The nanobody covered a stretch of β-sheet and its adjoining loops on a YbjN domain-containing protein from Paracoccaceae. This surface mixes acidic side chains with exposed aromatic and aliphatic ones. All structures and binding effects described here were predicted by computer, and none is an experimental result.

Target sequence: MPAGHTAAETLDAGDPGVVAAVMQGNGYRAELAYEADGQAYIGSATQGLNFEVDFYFCTGGRDCKLMAFLASFTLDEDVPVAMADTWNQEHIFGRAFLGQEPDRIYIDHVVLTEGGLTRENLAYVLSSWNNVIVEFADAIGYR

Starting nanobody: QVQLVESGGGLVQPGRSLRLSCAASGYTLIFAVWAWYRQAPGKQRELVASIFLDLLTSYADSVKGRFTISRDNGKNTVYLQMNSLKPEDTAVYYCNVNGRRYWGQGTQVTVSS

Structure prediction before any mutation:
Amino acid sequence: MPAGHTAAETLDAGDPGVVAAVMQGNGYRAELAYEADGQAYIGSATQGLNFEVDFYFCTGGRDCKLMAFLASFTLDEDVPVAMADTWNQEHIFGRAFLGQEPDRIYIDHVVLTEGGLTRENLAYVLSSWNNVIVEFADAIGYR
Amino acid sequence: QVQLVESGGGLVQPGRSLRLSCAASGYTLIFAVWAWYRQAPGKQRELVASIFLDLLTSYADSVKGRFTISRDNGKNTVYLQMNSLKPEDTAVYYCNVNGRRYWGQGTQVTVSS
Repeated sequence: MPAGHTAAETLDAGDPGVVAAVMQGNGYRAELAYEADGQAYIGSATQGLNFEVDFYFCTGGRDCKLMAFLASFTLDEDVPVAMADTWNQEHIFGRAFLGQEPDRIYIDHVVLTEGGLTRENLAYVLSSWNNVIVEFADAIGYR
Repeated sequence: QVQLVESGGGLVQPGRSLRLSCAASGYTLIFAVWAWYRQAPGKQRELVASIFLDLLTSYADSVKGRFTISRDNGKNTVYLQMNSLKPEDTAVYYCNVNGRRYWGQGTQVTVSS
């Protein structure tokens, strides 16, 4: 670029190490790990709630094209089907869903990383996620 | 509650083709990462192919050019077309959604003369 021109810098958000570093810089514990099959994920927590960031469509554990924030909660009894539906109708961030276990409910948020993200955009995603999983935990009666 | 059912496995000779199917029930999984994994006896489970919408696909190097993953939103189903099969492809093939969250029971594929 010519001197004196500045374009917004994009992060290599397809590199889990870069994402972990941004999370750490925003005050989150961010422990990058890999499954036996090479799938990268970051273990984290906010306000006593554990969550992870899973990476998909990677090459050699990097150049990932999609990441998903995910938290799960085990309740004292089976999760009513209406619980996830009610949350989803009332919120635009954080998708609630049930799993294969009847007493477990999940919330996730998917971010496409192909094309890159700015550091500021990722920080807003992190802040929104932090607020949403706390609200979700309260809404489902967890804690 | 999500259940995943694989089908289409079998015994075939090298060079032949099979098409695996994975049908989901309980929820419509449009915005999900679908994957096929395989596990041969005594080996680690390995990612074979994955798909997100009509936007992203990936394949293990060992199957590129031979296997094709595809999806049918109307049937809540994902497919693995396996061409030019080799004895090394012998494994139990598992359908998976969203990484470690939802697993099927597996379907056996055996490639031998």

Residues are numbered sequentially along each chain, not by an antibody scheme. Each candidate was made from the best design up to that point, called the working design, and compared with it.

The first candidate carried Gly99Asp in CDR3, where the glycine had only grazed target Tyr56. It was expected to be a weaker binder, and no reliable bound pose emerged. A carboxylate here would lie near target Asp54, so charge repulsion is a plausible cause.

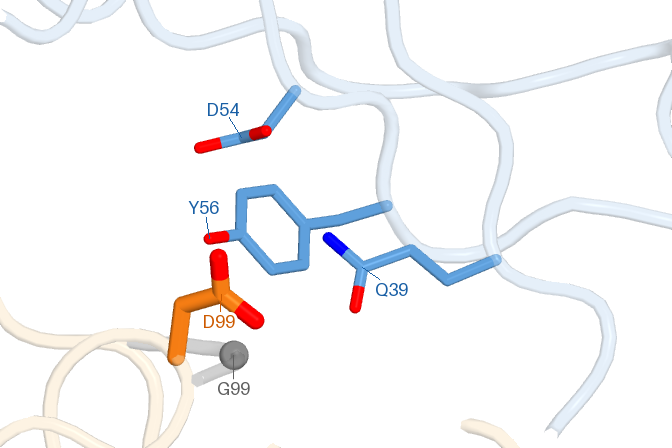
Gly99Asp beside target Gln39, Asp54 and Tyr56, with the old residue in gray, the new one in orange and the target's residues in blue. Only one of the repeated predictions is pictured each time, with dashes for its possible hydrogen bonds; the text follows the consensus of the predictions, so the two can differ.

Phe52Tyr altered a CDR2 ring that rested on target Phe57, Leu66 and Leu112. This candidate was expected to be a stronger binder and became the working design. The tyrosine kept the same hydrophobic partners, and binder Arg100 gained contact with target Tyr41. No hydrogen bond appeared for the added hydroxyl, so the local contacts did not explain the gain.

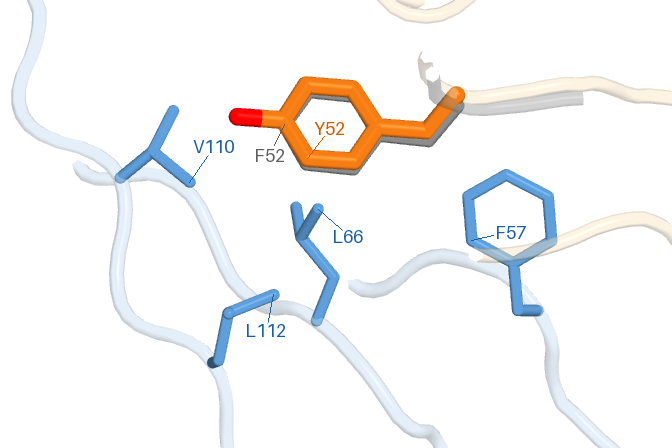
Phe52Tyr with target Phe57, Leu66, Val110 and Leu112.

Ile51Leu/Arg101Lys combined a CDR2 residue that brushed target Phe57 with a CDR3 arginine lying against target Leu70 and Tyr106. The result was expected to be a weaker binder. Leu51 stayed peripheral, while Lys101 formed a salt bridge to target Glu52 but gave up the arginine's packing. Binder Tyr102 also lost its hydrogen bond to the backbone of target Leu98. Lysine may have supplied the charge without the broad, flat surface of a guanidinium group, though the two mutations were not separated.

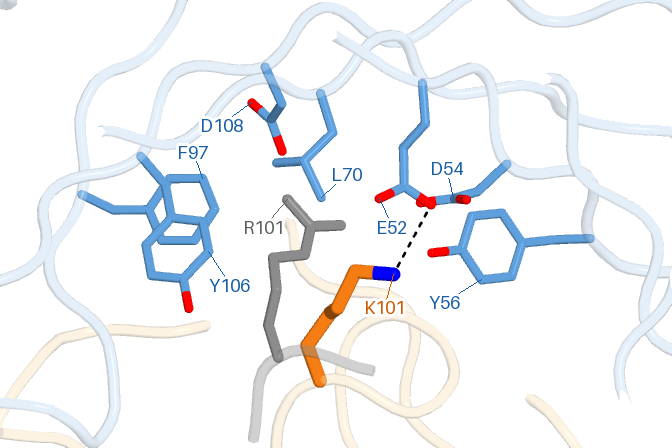
Arg101Lys amid target Glu52, Asp54, Leu70, Phe97 and Tyr106.

In Tyr27Ile/Ser50Tyr, the CDR1 tyrosine had been touching target Phe97 and the CDR2 serine target Phe57. A much weaker binder was expected, with no dependable pose. Crowding at position 50 or loss of the ring at position 27 could each have been responsible.

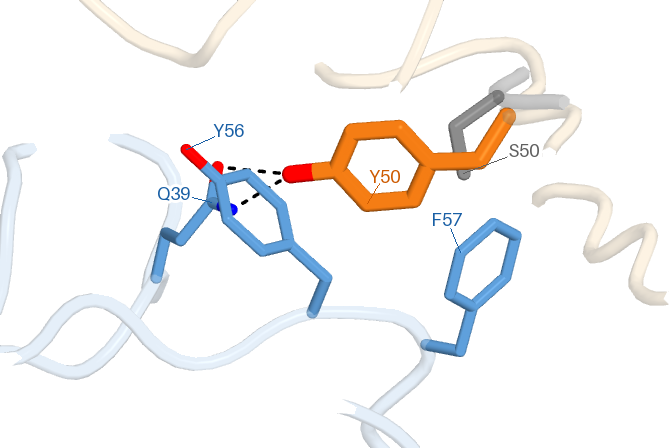
Ser50Tyr near target Gln39, Tyr56 and Phe57.

Leu56Phe/Tyr102Asp changed both ends of the interface. In CDR2, Leu56 had contacted target Phe57, Lys65 and Leu66. In CDR3, Tyr102 had lain along target Phe97 through Gln100 and hydrogen-bonded to the backbone of target Leu98. The pair was expected to make a stronger binder, and both mutations were kept. Phe56 reached target Leu112 in place of Leu66, Asp102 hydrogen-bonded to the backbone of target Gln100, and binder Asn98 settled against target Phe97. A larger ring may suit the hydrophobic patch, and a carboxylate may suit the loop backbone, but neither could be credited alone.

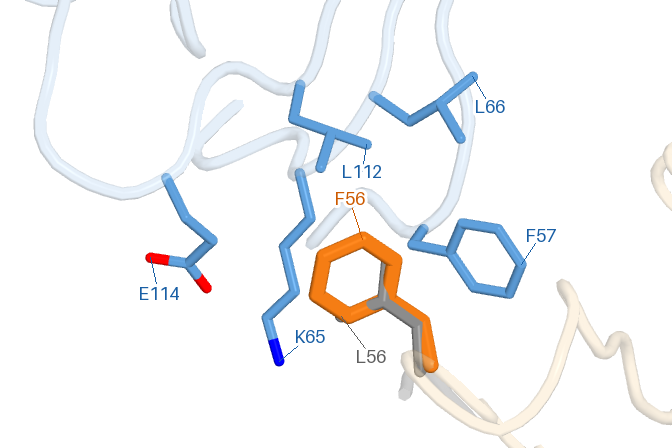
Leu56Phe with target Phe57, Lys65, Leu66, Leu112 and Glu114.

Phe56Asn/Arg101Lys replaced that new ring, which lay on target Phe57, Lys65 and Leu112. It also replaced the arginine, which by then paired with target Glu52 and Asp54 and packed on target Leu70 and Tyr106. This candidate was expected to be a far weaker binder and could not be placed with confidence. A small polar amide would cover the hydrophobic patch poorly, and lysine may have compounded the loss.

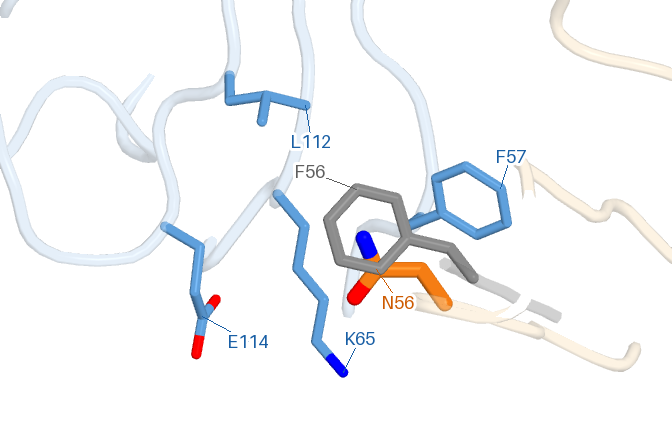
Phe56Asn beside target Phe57, Lys65, Leu112 and Glu114.

Asp102Asn neutralized the residue that touched target Gly99 and Gln100 and bonded to the latter's backbone. The expectation was a weaker binder. The asparagine made only glancing contact with the loop and lost the hydrogen bond, while binder Asn98 left target Phe97 and bonded to the backbone of target Tyr56. With size almost unchanged, the carboxylate itself appeared to matter.

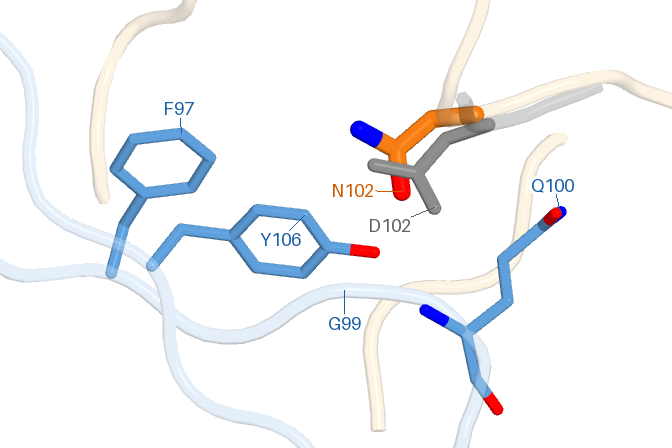
Asp102Asn with target Phe97, Gly99, Gln100 and Tyr106.

Tyr52Phe restored the original ring where tyrosine was resting on target Phe57 and Leu66. In this background it was expected to be a much weaker binder, and it yielded no trustworthy pose. The hydroxyl had no identified partner on the target, so the contacts left the size of the loss unexplained.

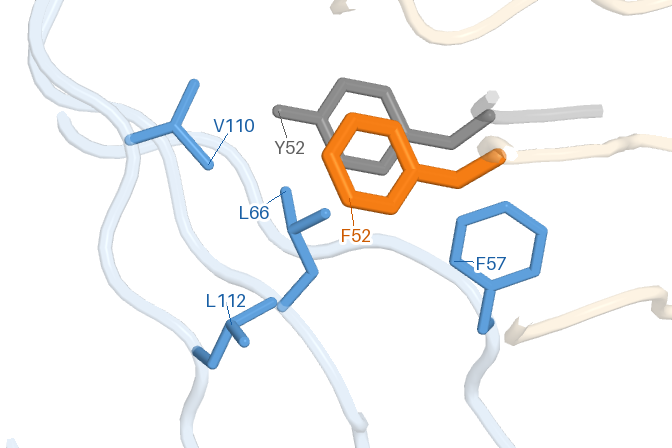
Tyr52Phe alongside target Phe57, Leu66, Val110 and Leu112.

Gly99Arg added a side chain to a residue whose backbone was hydrogen-bonding to target Tyr56. The candidate was expected to be a stronger binder and took over as the working design. Arg99 formed a salt bridge with target Glu35, packed along target Gln39, Asp54 and Tyr56, and hydrogen-bonded to the backbones of target Ala40 and Phe55. A long, positive hydrogen-bond donor apparently filled an acidic site that glycine had left empty, which also fits the earlier result with aspartate.

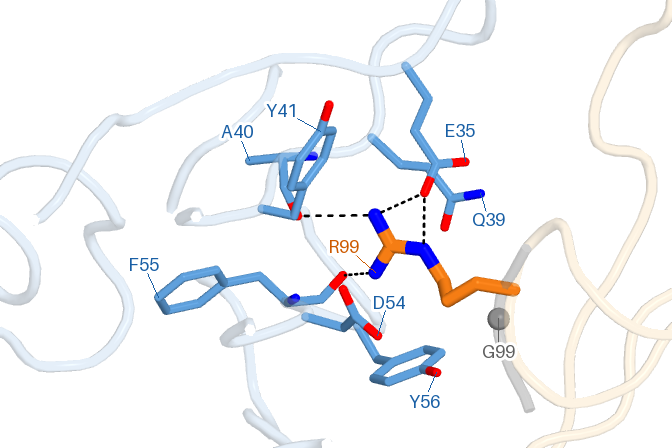
Gly99Arg among target Glu35, Gln39, Ala40, Asp54, Phe55 and Tyr56.

Ser58Asp/Asn98Ile altered a CDR2 serine at the fringe of target Phe57 and a CDR3 asparagine on target Phe97. Together they were expected to give a much weaker binder. Asp58 pressed against target Phe57, and Ile98 touched target Tyr106 as well as Phe97. Elsewhere, binder Tyr37 lost its hydrogen bond to target Asp37, and binder Phe56 left target Leu66. Placing a charge against an aromatic ring, or a branched residue in CDR3, may have cost more than the extra packing returned.

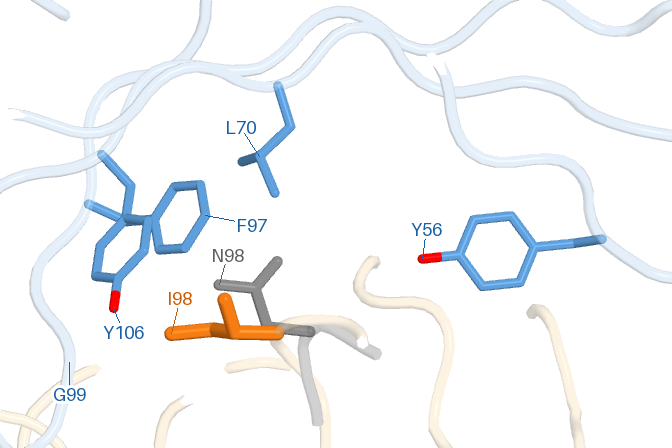
Asn98Ile with target Tyr56, Leu70, Phe97 and Tyr106.

Asp102Asn was then made with Arg99 present, the aspartate still touching target Gly99 and bonding to the backbone of target Gln100. Again a weaker binder was expected. This time the asparagine kept the hydrogen bond, but binder Arg101 lost its salt bridge to target Asp54 and came close to the like-charged target Arg104. That bond alone therefore could not explain the preference for aspartate, whose charge may have helped organize the arginine-rich CDR3.

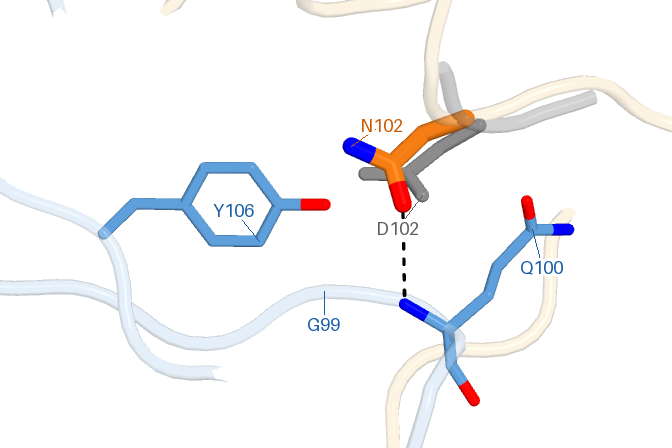
Asp102Asn near target Gly99, Gln100 and Tyr106.

Leu29Gln/Tyr52Phe involved a CDR1 leucine that skimmed target Leu98 and the tyrosine on target Phe57 and Leu66. This combination was expected to be a stronger binder and was carried forward. Gln29 hydrogen-bonded to the backbone of target Leu98, Phe52 extended its contacts to target Val110 and Leu112, and binder Tyr27 gained packing on target Asp85. Phenylalanine had lost to tyrosine in both earlier comparisons, so either the preference depended on the surrounding sequence or Gln29 outweighed a cost at position 52.

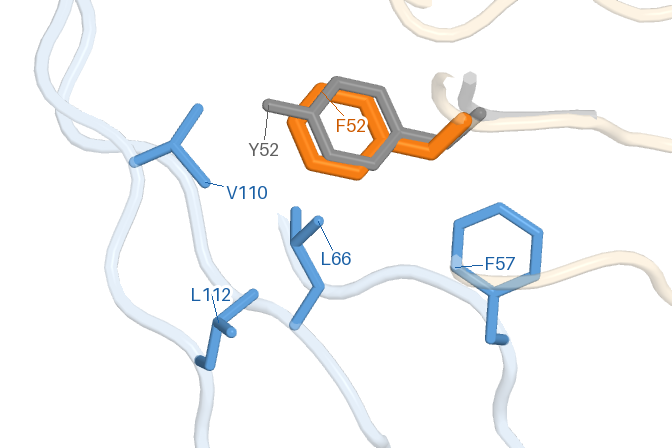
Tyr52Phe against target Phe57, Leu66, Val110 and Leu112.

Tyr27Glu/Asn98Ser replaced the asparagine on target Phe97 and a tyrosine that lay across target Val81, Ala84, Asp85 and Leu98 and hydrogen-bonded to Asp85. It was expected to be a far weaker binder. Ser98 stayed on target Phe97 and added a hydrogen bond to target Arg95. Glu27, however, lost the ring's packing and faced the negative charge of target Asp85, and binder Gln29 lost its hydrogen bond. The acid at position 27 seemed the likelier cause.

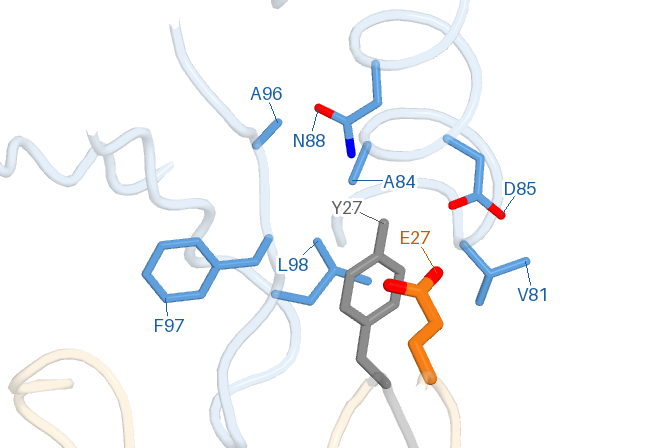
Tyr27Glu with target Val81, Ala84, Asp85 and Leu98.

Arg100Tyr exchanged the CDR3 arginine that lay against target Glu35 and formed a salt bridge with it. On its own, this mutation was expected to produce a much weaker binder, and no convincing pose was found. A neutral ring cannot replace the ion pair, which suggests that positive charge mattered here even with Arg99 engaging the same glutamate.

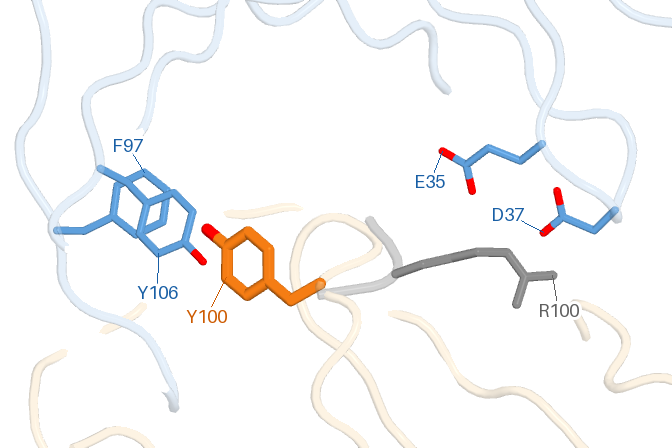
Arg100Tyr laid onto the working design's pose, with target Glu35, Asp37, Phe97 and Tyr106.

Tyr27Asp/Arg101Lys changed the tyrosine on the target's Val81 to Asp85 helix, along with the arginine that bridged target Glu52 and Asp54 and leaned on target Tyr106. A much weaker binder was expected. Asp27 sat near the like charge of target Asp85, Lys101 found no consistent partner, and binder Gln29 again lost its hydrogen bond. Both mutations probably contributed.

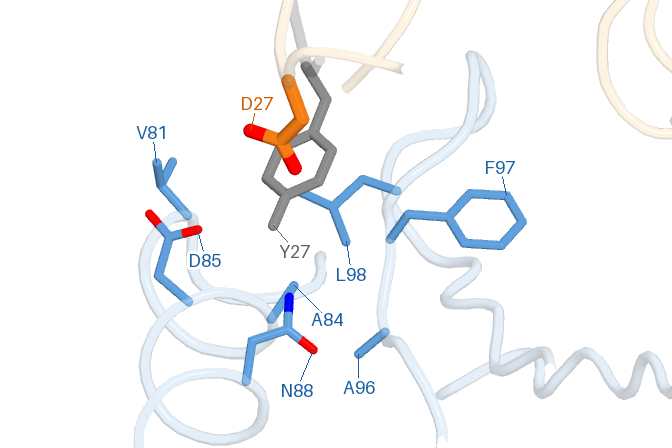
Tyr27Asp beside target Val81, Ala84, Asp85 and Leu98.

Ser50Arg enlarged the small residue that sat against target Phe57. The candidate was expected to be a far weaker binder, even though the arginine retained that contact, reached target Tyr56 and hydrogen-bonded to target Gln39. The added contacts did not account for the result, but the site may have had little tolerance for bulk or buried charge.

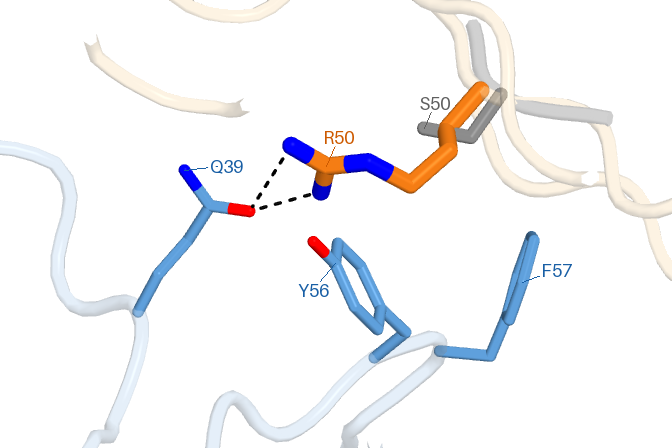
Ser50Arg with target Gln39, Tyr56 and Phe57.

Ser50Asn/Arg101Thr changed the same serine on target Phe57 and the arginine engaging target Glu52, Asp54 and Tyr106. The two were expected to yield a weaker binder. Asn50 remained on target Phe57, and Thr101 still touched target Tyr106 but could form neither salt bridge. Binder Arg100 picked up target Asp54, apparently without making up the deficit.

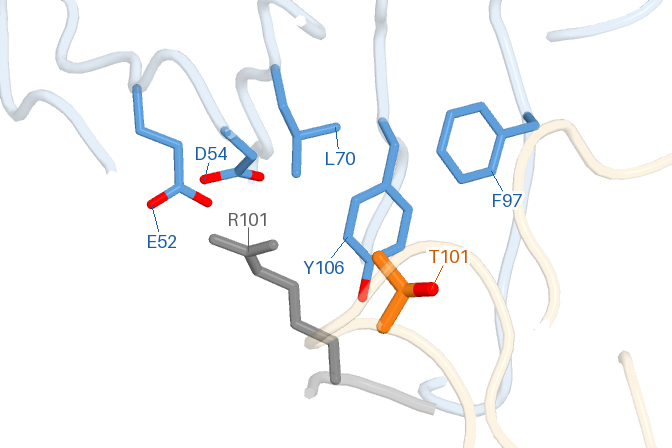
Arg101Thr amid target Glu52, Asp54, Leu70, Phe97 and Tyr106.

Phe56Tyr/Thr57Val altered adjacent CDR2 residues, a ring on target Phe57, Lys65, Leu66 and Leu112 and a threonine that just reached target Phe57. It was expected to be about as strong a binder as the working design, which was retained. Tyr56 gave up the two target leucines for a hydrogen bond to target Glu114, perhaps an even trade, while Val57 remained marginal.

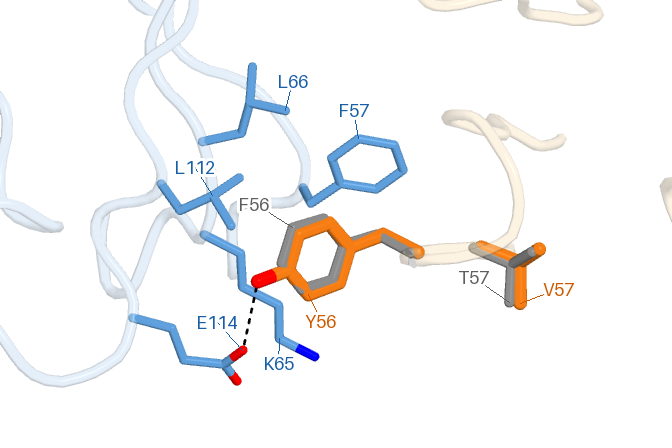
Phe56Tyr/Thr57Val with target Phe57, Lys65, Leu66, Leu112 and Glu114.

The best design overall carried Leu29Gln/Leu56Phe/Gly99Arg/Tyr102Asp, with position 52 back at its original phenylalanine. It was expected to be a much stronger binder than the starting nanobody, and its interface was predicted with confidence.

Final nanobody: QVQLVESGGGLVQPGRSLRLSCAASGYTQIFAVWAWYRQAPGKQRELVASIFLDLFTSYADSVKGRFTISRDNGKNTVYLQMNSLKPEDTAVYYCNVNRRRDWGQGTQVTVSS

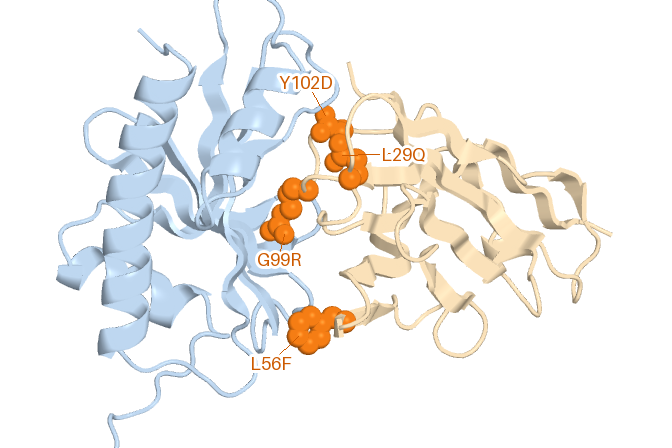
The whole final complex, with the target in pale blue, the binder in pale orange and the side chains that differ from the start as orange spheres.

For this target, the predictions favored arginines at binder positions 99, 100 and 101, facing target Glu35, Glu52 and Asp54. Single mutations supported the first two, while every replacement of Arg101, including lysine, fared worse but came with a second change. On the hydrophobic patch formed by target Phe57, Leu66, Val110 and Leu112, the predictions favored aromatic rings at binder positions 52 and 56 and a small serine at 50. The choice between phenylalanine and tyrosine at 52 was not settled independently of context.

Around the edge, they favored binder Tyr27 against the target helix bearing Asp85, binder Gln29 at the backbone of target Leu98, and aspartate over asparagine at binder position 102, beside target Gln100. The changes to avoid on the binder were acids at 27 or 99, bulky side chains at 50 and loss of the CDR3 arginines. A small polar residue at 56 and the Ser58Asp/Asn98Ile pair were also disfavored, though those effects were not isolated.